Scientist: The target is a SusC/RagA family TonB-linked outer membrane protein from Bacteroides, and the chain here may be only one domain of it. The binder is an 81-residue minibinder.

Target sequence: MKKHLLFFLFLVLGSMLYAQGMKTVTGVVVDEYGEPMPGVSVVVKGTTNGTVTDLDGKFTITVPIGSILVFSFVGYQTMEVKVGANTGSIRVEMKPNYQNLDNTLD

Starting binder sequence: SRTVRALARRFFLDGEPYLTVLFANGAKAVARIEDPDDLKRPRTVPLRLTVRQAGKPPRVLDADVELNPFEREFESLIRIN

Here is the predicted structure of the unmutated complex.
Amino acid sequence: MKKHLLFFLFLVLGSMLYAQGMKTVTGVVVDEYGEPMPGVSVVVKGTTNGTVTDLDGKFTITVPIGSILVFSFVGYQTMEVKVGANTGSIRVEMKPNYQNLDNTLD
Amino acid sequence: SRTVRALARRFFLDGEPYLTVLFANGAKAVARIEDPDDLKRPRTVPLRLTVRQAGKPPRVLDADVELNPFEREFESLIRIN
């Protein structure tokens, strides 16, 4: 095999592996009634890489394939979603955590 | 007017501060914090809350909201006007 072809194949192969290591995930986070949830924390588990949902409940985050996205909001159960190579746009429905919701109003 | 306690959480969108509020009845609100200096000390500030509640259209409430600059998530006293 020619040296130039072997070197080129190595560069192309390395570039392809790097490109498949990261994924841009988009989605929307909604509550138990289907209403968009602004301000939901979206963080890669075990890291500080994260974002927050906007006023329409939407987020965008670029993460390694195989990452776990952790969705958290005050008074709601934490949700986890694993990112695969084919993960695209996702819809996350949050569930309230009634055991942690303090009803001290009034 | 009446005063309620609610769970509040501060977050930022494009560098601008926001507050989300969860009321005991399940209603949720969001407000922009217009003056970022209001986040530099504990104080109660007037905020315009956009409230969303299941089965109702979004509505606006004017309220005096207790802010906590030391905690991202906190219990707030909110006076609804």

What does the site look like?

Colleague: It is a largely nonpolar surface with acidic spots. Strands supply Gly39, Val40, Ser41, Val52, Thr53, Asp54 and Ser72. Loops add Asp31, Tyr33, Pro38, Leu55, Phe73, Val74, Tyr76, Leu101 and Leu105, among others. The binder covers it mainly with its first two strands: Leu7 sits on target Val74, Phe11 on Pro38, Gly39 and Val52, Leu13 on Asp54 and Leu55, and Tyr18 on Leu55. The structures and the changes in binding are all computed by a prediction model; none is measured in a lab. Each round starts from the parent sequence, meaning the best design so far.

Scientist: First round: tyrosine in place of Val4, methionine in place of Leu7 and glutamine in place of Lys28. Does this trio leave the binder binding any differently from the parent sequence?

Colleague: Yes, much more weakly, by prediction. In the parent, Lys28 on strand 3 forms a salt bridge with target Asp31 and a hydrogen bond to Tyr76, while Val4 only grazes Asp106. The variant's pose is too uncertain to read new contacts. Glutamine has no charge to offer Asp31, which may contribute, but the three substitutions aren't separated.

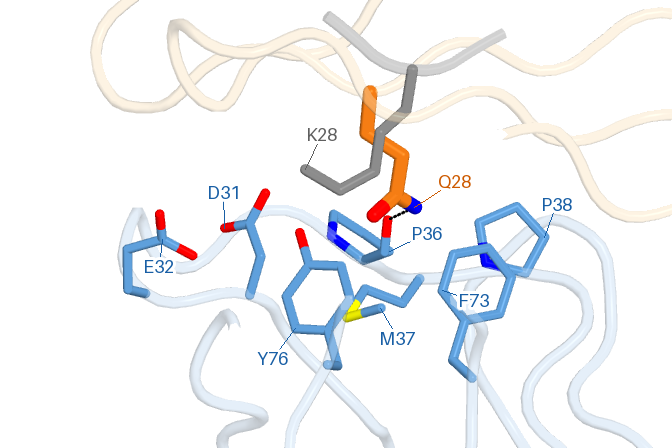
Close-up of glutamine in place of Lys28, with the old side chain gray, the new one orange and target residues, including Asp31 and Tyr76, blue. The close-ups each come from a single predicted structure, whose polar contacts are dashed; the description keeps to bonds found in a majority of the models.

Scientist: Next, phenylalanine in place of Ala6, isoleucine in place of Leu7 and tyrosine in place of Phe23. Is the interaction likely to be reinforced?

Colleague: No, the prediction is that it is undermined. Ala6 lightly touches target Leu105, Leu7 covers Val74, and Phe23 has no lasting contact. The model doesn't settle on a placement for the variant. Phenylalanine is far bulkier than alanine and may crowd strand 1, though any of the three could be responsible.

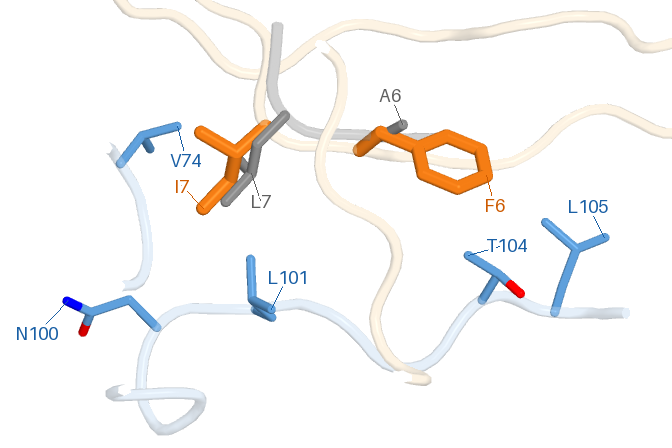
Close-up of isoleucine in place of Leu7 and phenylalanine in place of Ala6, with target residues including Val74 and Leu105.

Scientist: Now serine in place of Val4, alone, near the start of strand 1. Is this variant a poorer binder than the parent sequence?

Colleague: No, it is predicted to be an equivalent one. Val4 makes only a glancing contact with target Asp106, and serine makes no steady contact at all. With so little at stake, a small polar residue probably costs nothing. The parent sequence stays as it is.

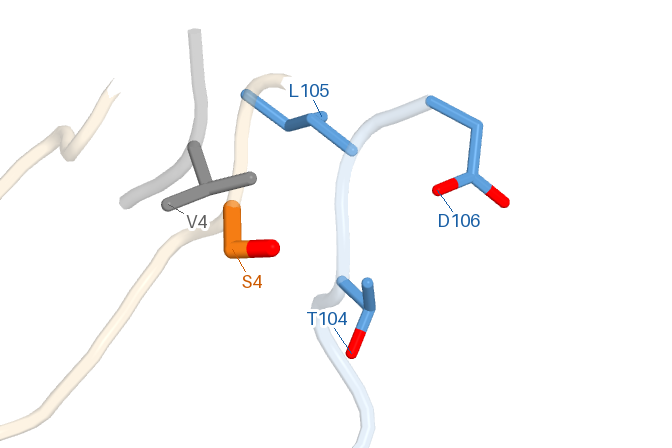
Close-up of serine in place of Val4, with target residues Thr104, Leu105 and Asp106.

Scientist: Tryptophan in place of Leu7, methionine in place of Ala54 and tryptophan in place of Glu73. Stronger or weaker?

Colleague: Weaker, the model expects. That is instructive, because the contacts look fuller. Trp7 still covers target Val74, Met54 still meets Tyr33, and Trp73 spreads over Ser72, Phe73 and Val74, where Glu73 touches only Val74. Arg9 also gains a hydrogen bond to Ser41, but Arg5 loses Leu105. Perhaps the added bulk fits poorly; the contacts alone don't explain it.

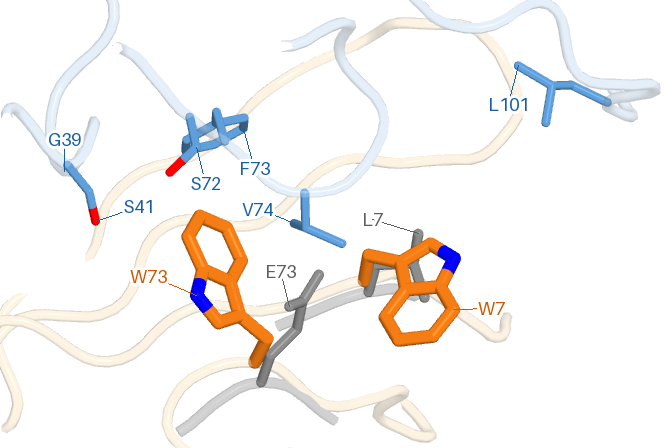
Close-up of tryptophan in place of Leu7 and of Glu73, with target residues including Ser72, Phe73 and Val74.

Scientist: Glutamate in place of Tyr18, on strand 2. Is that predicted to strengthen or weaken binding?

Colleague: To weaken it, and by a lot. Tyr18 lies against target Leu55, and the glutamate version has no dependable pose. This substitution stands alone, so the loss belongs to it. The likely reason is that a negative charge is a poor partner for a nonpolar leucine.

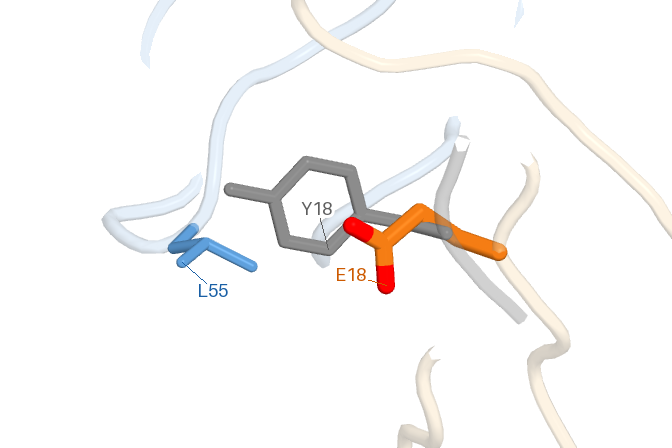
Close-up of glutamate in place of Tyr18, with target residue Leu55.

Scientist: Tyrosine in place of Arg9, valine in place of Phe11 and phenylalanine in place of Glu73. Does the binder then bind any differently?

Colleague: Yes, far more weakly, by prediction. Arg9 hydrogen-bonds to the backbone of target Ser72, and Phe11 covers Pro38, Gly39 and Val52. No trustworthy pose shows what replaces them. Valine is much smaller than phenylalanine and probably fills less of that patch, but the blame can't be divided among the three.

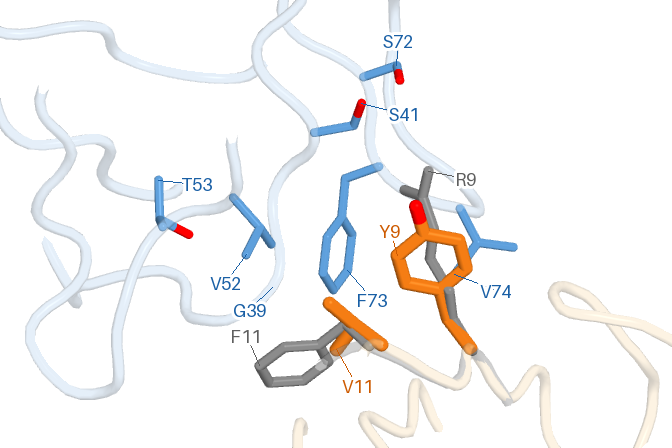
Close-up of valine in place of Phe11 and tyrosine in place of Arg9, laid onto the earlier design's pose, with target residues including Gly39, Val52 and Ser72.

Scientist: Tryptophan in place of Phe12, valine in place of Leu13 and leucine in place of Glu73. Is the interaction likely to be reinforced?

Colleague: No, it is likely undermined, according to the model. Phe12 just brushes target Val52, whereas Leu13 sits on Asp54 and Leu55. The new pose is unreliable. Valine is shorter than leucine and may cover Leu55 less well, but that is only one of three candidate causes.

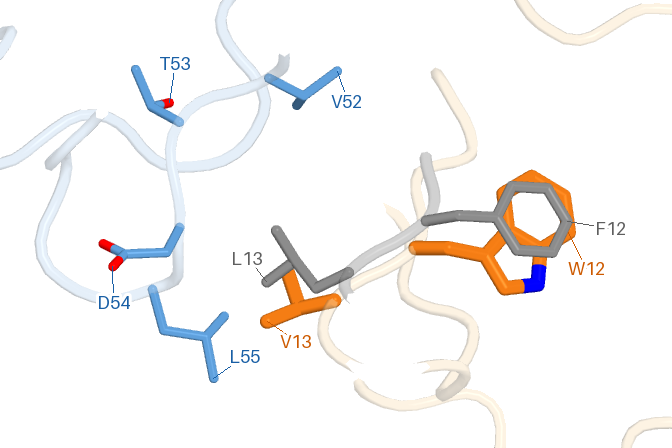
Close-up of valine in place of Leu13 and tryptophan in place of Phe12, with target residues Val52, Thr53, Asp54 and Leu55.

Scientist: Leucine in place of Tyr18, lysine in place of Ala24 and aspartate in place of Glu75. Is this variant a poorer binder than the parent sequence?

Colleague: Yes, a poorer one, by prediction. Leu18 merely skims target Leu55, where Tyr18 rests firmly. Lys24 gains Thr104 and Val30 gains Pro38, but Arg5 loses Leu105, Phe11 loses Pro38 and Leu13 loses Leu55. Residue 75 touches nothing either way. The smaller, non-aromatic Leu18 may loosen the Leu55 end, though the trio isn't separated.

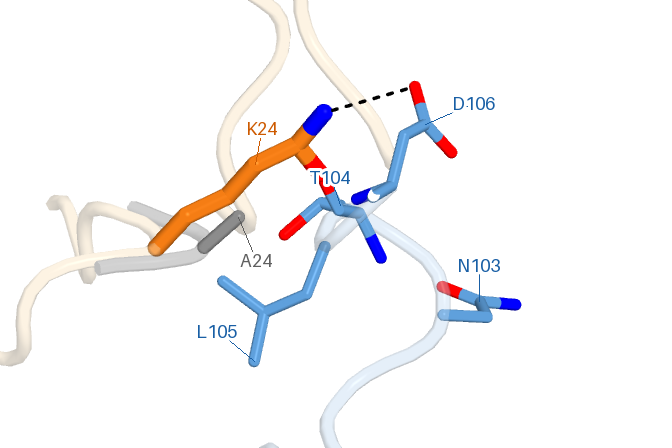
Close-up of lysine in place of Ala24, with target residues Asn103, Thr104, Leu105 and Asp106.

Scientist: Arginine in place of Lys56, in a loop. Stronger or weaker?

Colleague: Neither; the two are predicted to be about equal. Lysine and arginine are both positively charged, and neither holds a steady contact with the target here. The parent sequence is unchanged.

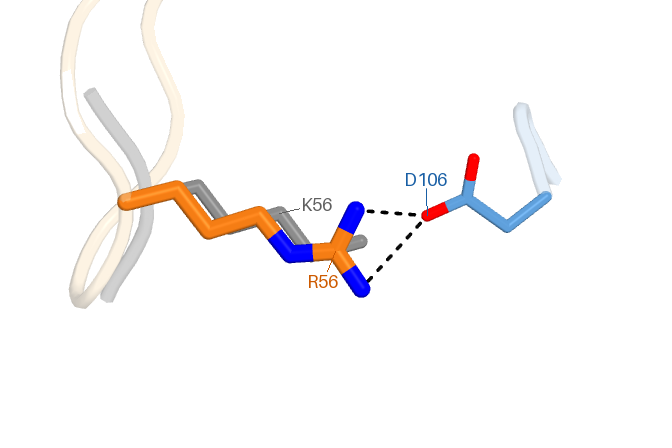
Close-up of arginine in place of Lys56, with target residue Asp106.

Scientist: Valine in place of Ala6, on strand 1. Is it predicted to strengthen or weaken binding?

Colleague: Neither; predicted binding stays about the same. Ala6 has only a faint contact with target Leu105, and valine has no steady one. Little is lost, so the parent sequence stands.

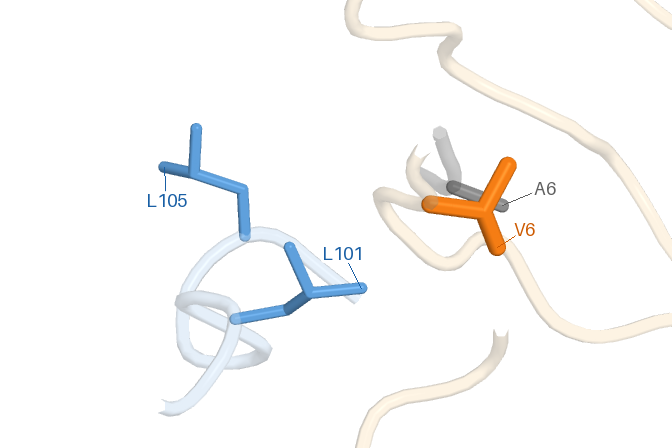
Close-up of valine in place of Ala6, with target residues Leu101 and Leu105.

Scientist: Leucine in place of Phe11, alone. Does that leave binding any different?

Colleague: Yes, much weaker, in the model's estimate. Phe11 covers target Pro38, Gly39 and Val52, and the leucine variant has no pose worth trusting. Leucine is nonpolar too, so greasiness alone doesn't seem to be enough; the size and flat ring of phenylalanine probably matter.

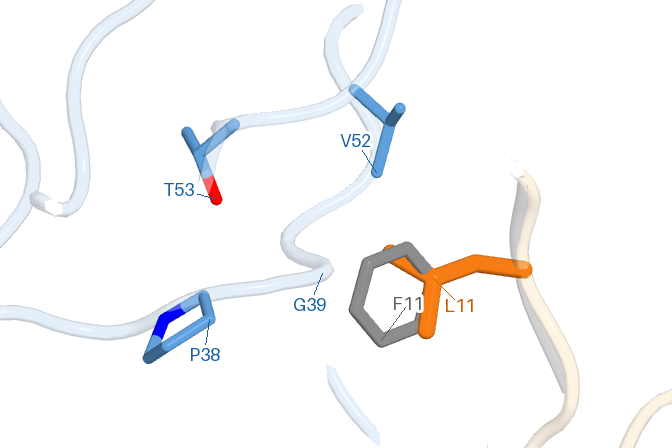
Close-up of leucine in place of Phe11, laid onto the earlier design's pose, with target residues Pro38, Gly39, Val52 and Thr53.

Scientist: Serine in place of Val4 again, now with lysine in place of Arg9 and isoleucine in place of Thr20. Is the interaction likely to be reinforced?

Colleague: Yes, strongly reinforced, by prediction. All three carry forward into a new parent sequence. The pose shifts: Lys9 hydrogen-bonds to target Ser41 and to the backbone of Gly39, and also touches Phe73. Ile20 covers Pro38 as well as Phe73, where Thr20 has only Phe73. Arg5 loses Leu105. Serine at position 4 is neutral by itself, so the gain probably involves Lys9, Ile20 or both; nonpolar isoleucine suits Pro38 and Phe73.

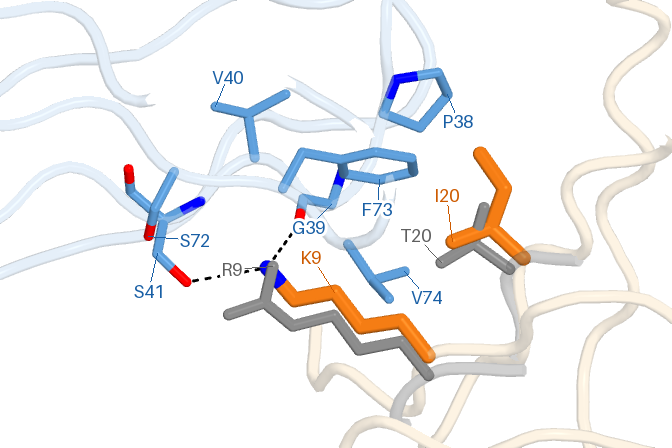
Close-up of lysine in place of Arg9 and isoleucine in place of Thr20, with target residues including Pro38, Gly39, Ser41 and Phe73.

Scientist: On that parent, leucine in place of Glu73, on strand 6. Is this variant a poorer binder?

Colleague: Yes, a much poorer one, by prediction. Yet Leu73 still sits on target Val74, and Ala24 even gains Leu101. The visible loss is Lys9's contact with Phe73. Leucine lacks glutamate's charge and polarity, which may matter here, but the contacts don't fully account for so large a drop.

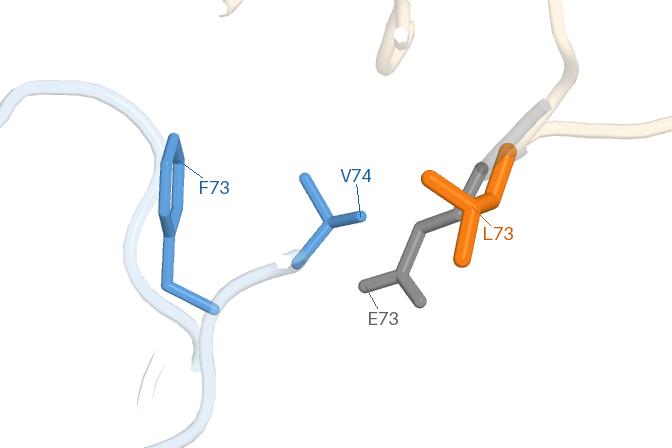
Close-up of leucine in place of Glu73, with target residues Phe73 and Val74.

Scientist: Glutamate in place of Phe12, on strand 1. Stronger or weaker?

Colleague: Stronger, the model predicts, and Glu12 joins the parent sequence. Both side chains only graze target Val52, so the contacts don't explain the gain. All they show is that position 12 doesn't depend on a greasy residue.

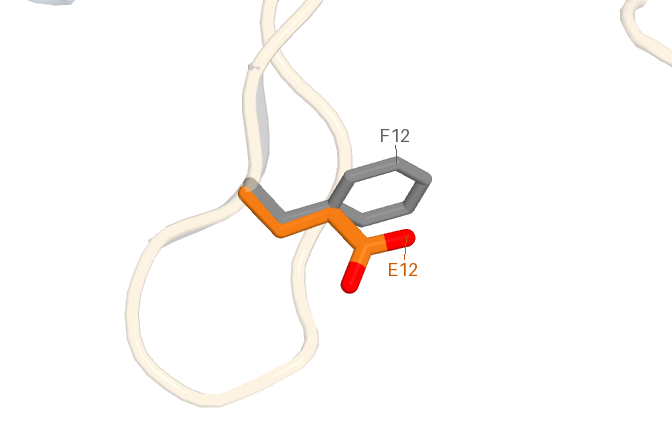
Close-up of glutamate in place of Phe12, where no target residue is close enough to be drawn.

Scientist: Valine in place of Ile20. Is it predicted to strengthen or weaken binding?

Colleague: Neither; predicted binding barely moves. Val20 keeps target Phe73 but gives up Pro38, as might be expected of a smaller side chain. That extra contact seems dispensable, and Ile20 remains.

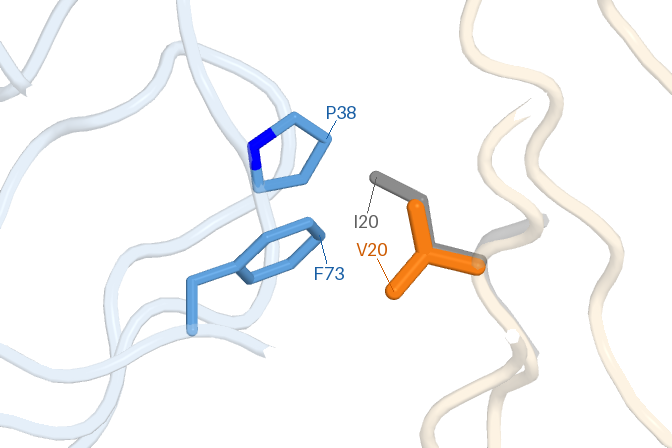
Close-up of valine in place of Ile20, with target residues Pro38 and Phe73.

Scientist: Arginine in place of Lys56 once more, on the present parent. Does binding change this time?

Colleague: Yes, it is predicted to be stronger, and Arg56 is carried forward. It now brushes target Asp106, an oppositely charged partner. Elsewhere, Leu22 gains Phe73, while Ala24 gains Leu101 and a backbone hydrogen bond with Asn103. The same substitution was neutral on the starting design, so its value seems to depend on its surroundings.

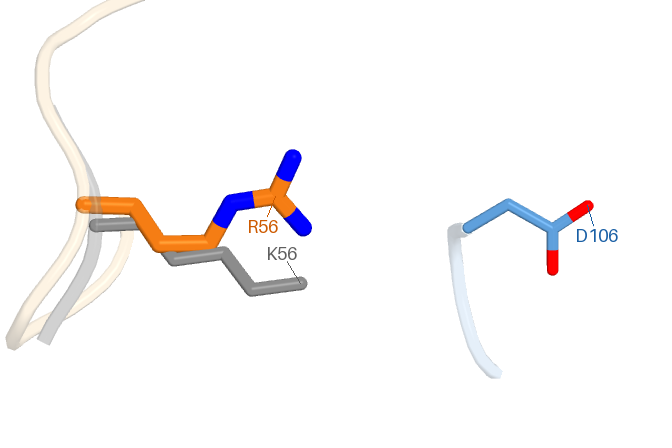
Close-up of arginine in place of Lys56, with target residue Asp106.

Scientist: Methionine in place of Phe11, tyrosine in place of Arg59 and aspartate in place of Glu73. Is the interaction likely to be reinforced?

Colleague: No, it is likely badly undermined, by prediction. Met11 keeps target Gly39 and Val52 but loses Pro38. Tyr59 loses Arg59's hydrogen bond to the backbone of Asp106, and Asp73 loses Glu73's to the backbone of Val74. Aspartate is shorter than glutamate, which may be why, but the three losses arrive together.

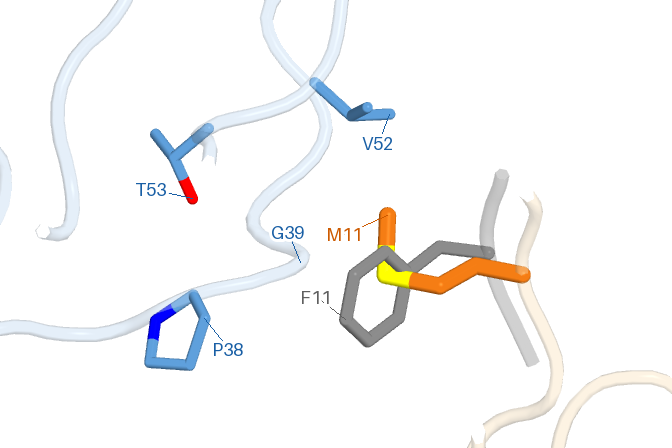
Close-up of methionine in place of Phe11, with target residues Pro38, Gly39, Val52 and Thr53.

Scientist: Leucine in place of Ala6, tyrosine in place of Leu13 and leucine in place of Ala27. Is this variant a poorer binder than the parent sequence?

Colleague: Yes, far poorer, by prediction. Tyr13 still covers target Asp54 and Leu55, and Phe11 gains Leu55. However, Leu22 loses Phe73 and its backbone hydrogen bond to Asn103, and Ala24 loses Leu101. Three larger side chains may disturb the fit on strand 2; which one matters most is unclear.

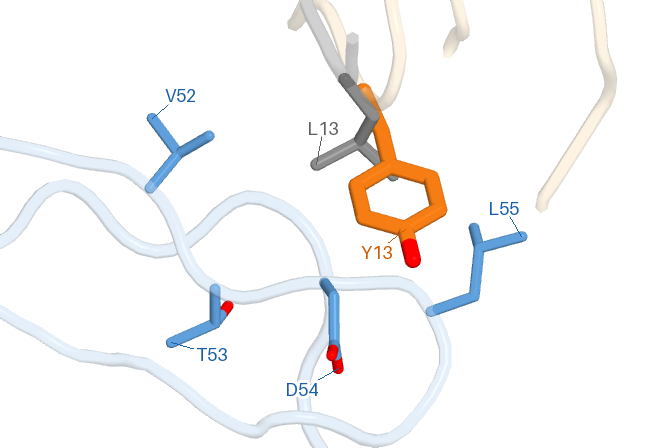
Close-up of tyrosine in place of Leu13, with target residues Val52, Thr53, Asp54 and Leu55.

Scientist: So which sequence stands as the best overall?

Colleague: The one carrying Ser4, Lys9, Glu12, Ile20 and Arg56, predicted to bind far more strongly than the starting design.

Best binder sequence: SRTSRALAKRFELDGEPYLIVLFANGAKAVARIEDPDDLKRPRTVPLRLTVRQAGRPPRVLDADVELNPFEREFESLIRIN

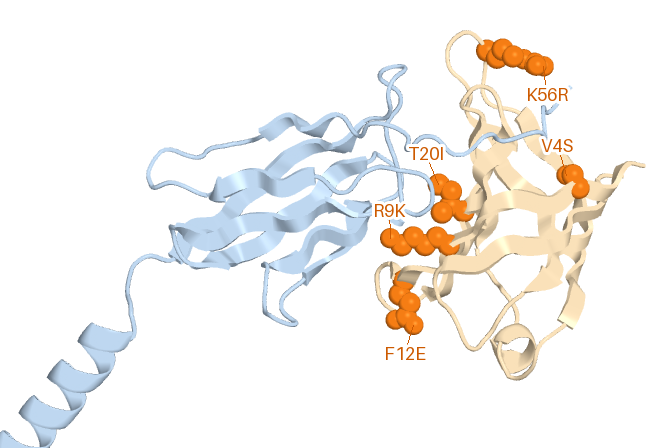
The whole final complex, with the target pale blue, the binder pale orange and the side chains that differ from the start shown as orange spheres.

Scientist: What does this target want from a binder?

Colleague: The predictions favor a snug nonpolar core with polar anchors around it. Phe11 is the clearest need: leucine alone fails there, and valine and methionine appear only in losing combinations. Tyr18 should stay aromatic against target Leu55; glutamate alone is costly, and leucine sits in a weaker trio. Leu7 and Leu13 are best kept, though their replacements were never tried alone. Position 20 accepts isoleucine or valine facing Phe73.

Among the anchors, Glu73 matters: leucine alone costs a great deal, even while touching Val74. Lys28 pairs with Asp31, Lys9 reaches Ser41 and the backbone of Gly39 and Ser72, and Arg59 holds the backbone of Asp106. Support for these three is less direct, since their substitutions came in groups. Arg56 helps only in the improved background.

The edge is more forgiving. Serine is neutral at position 4, as is valine at position 6, and glutamate is favored at position 12. What to avoid is a charge against Leu55, a shrunken residue 11, and bulk added merely to gain contacts: more touching doesn't reliably mean stronger predicted binding.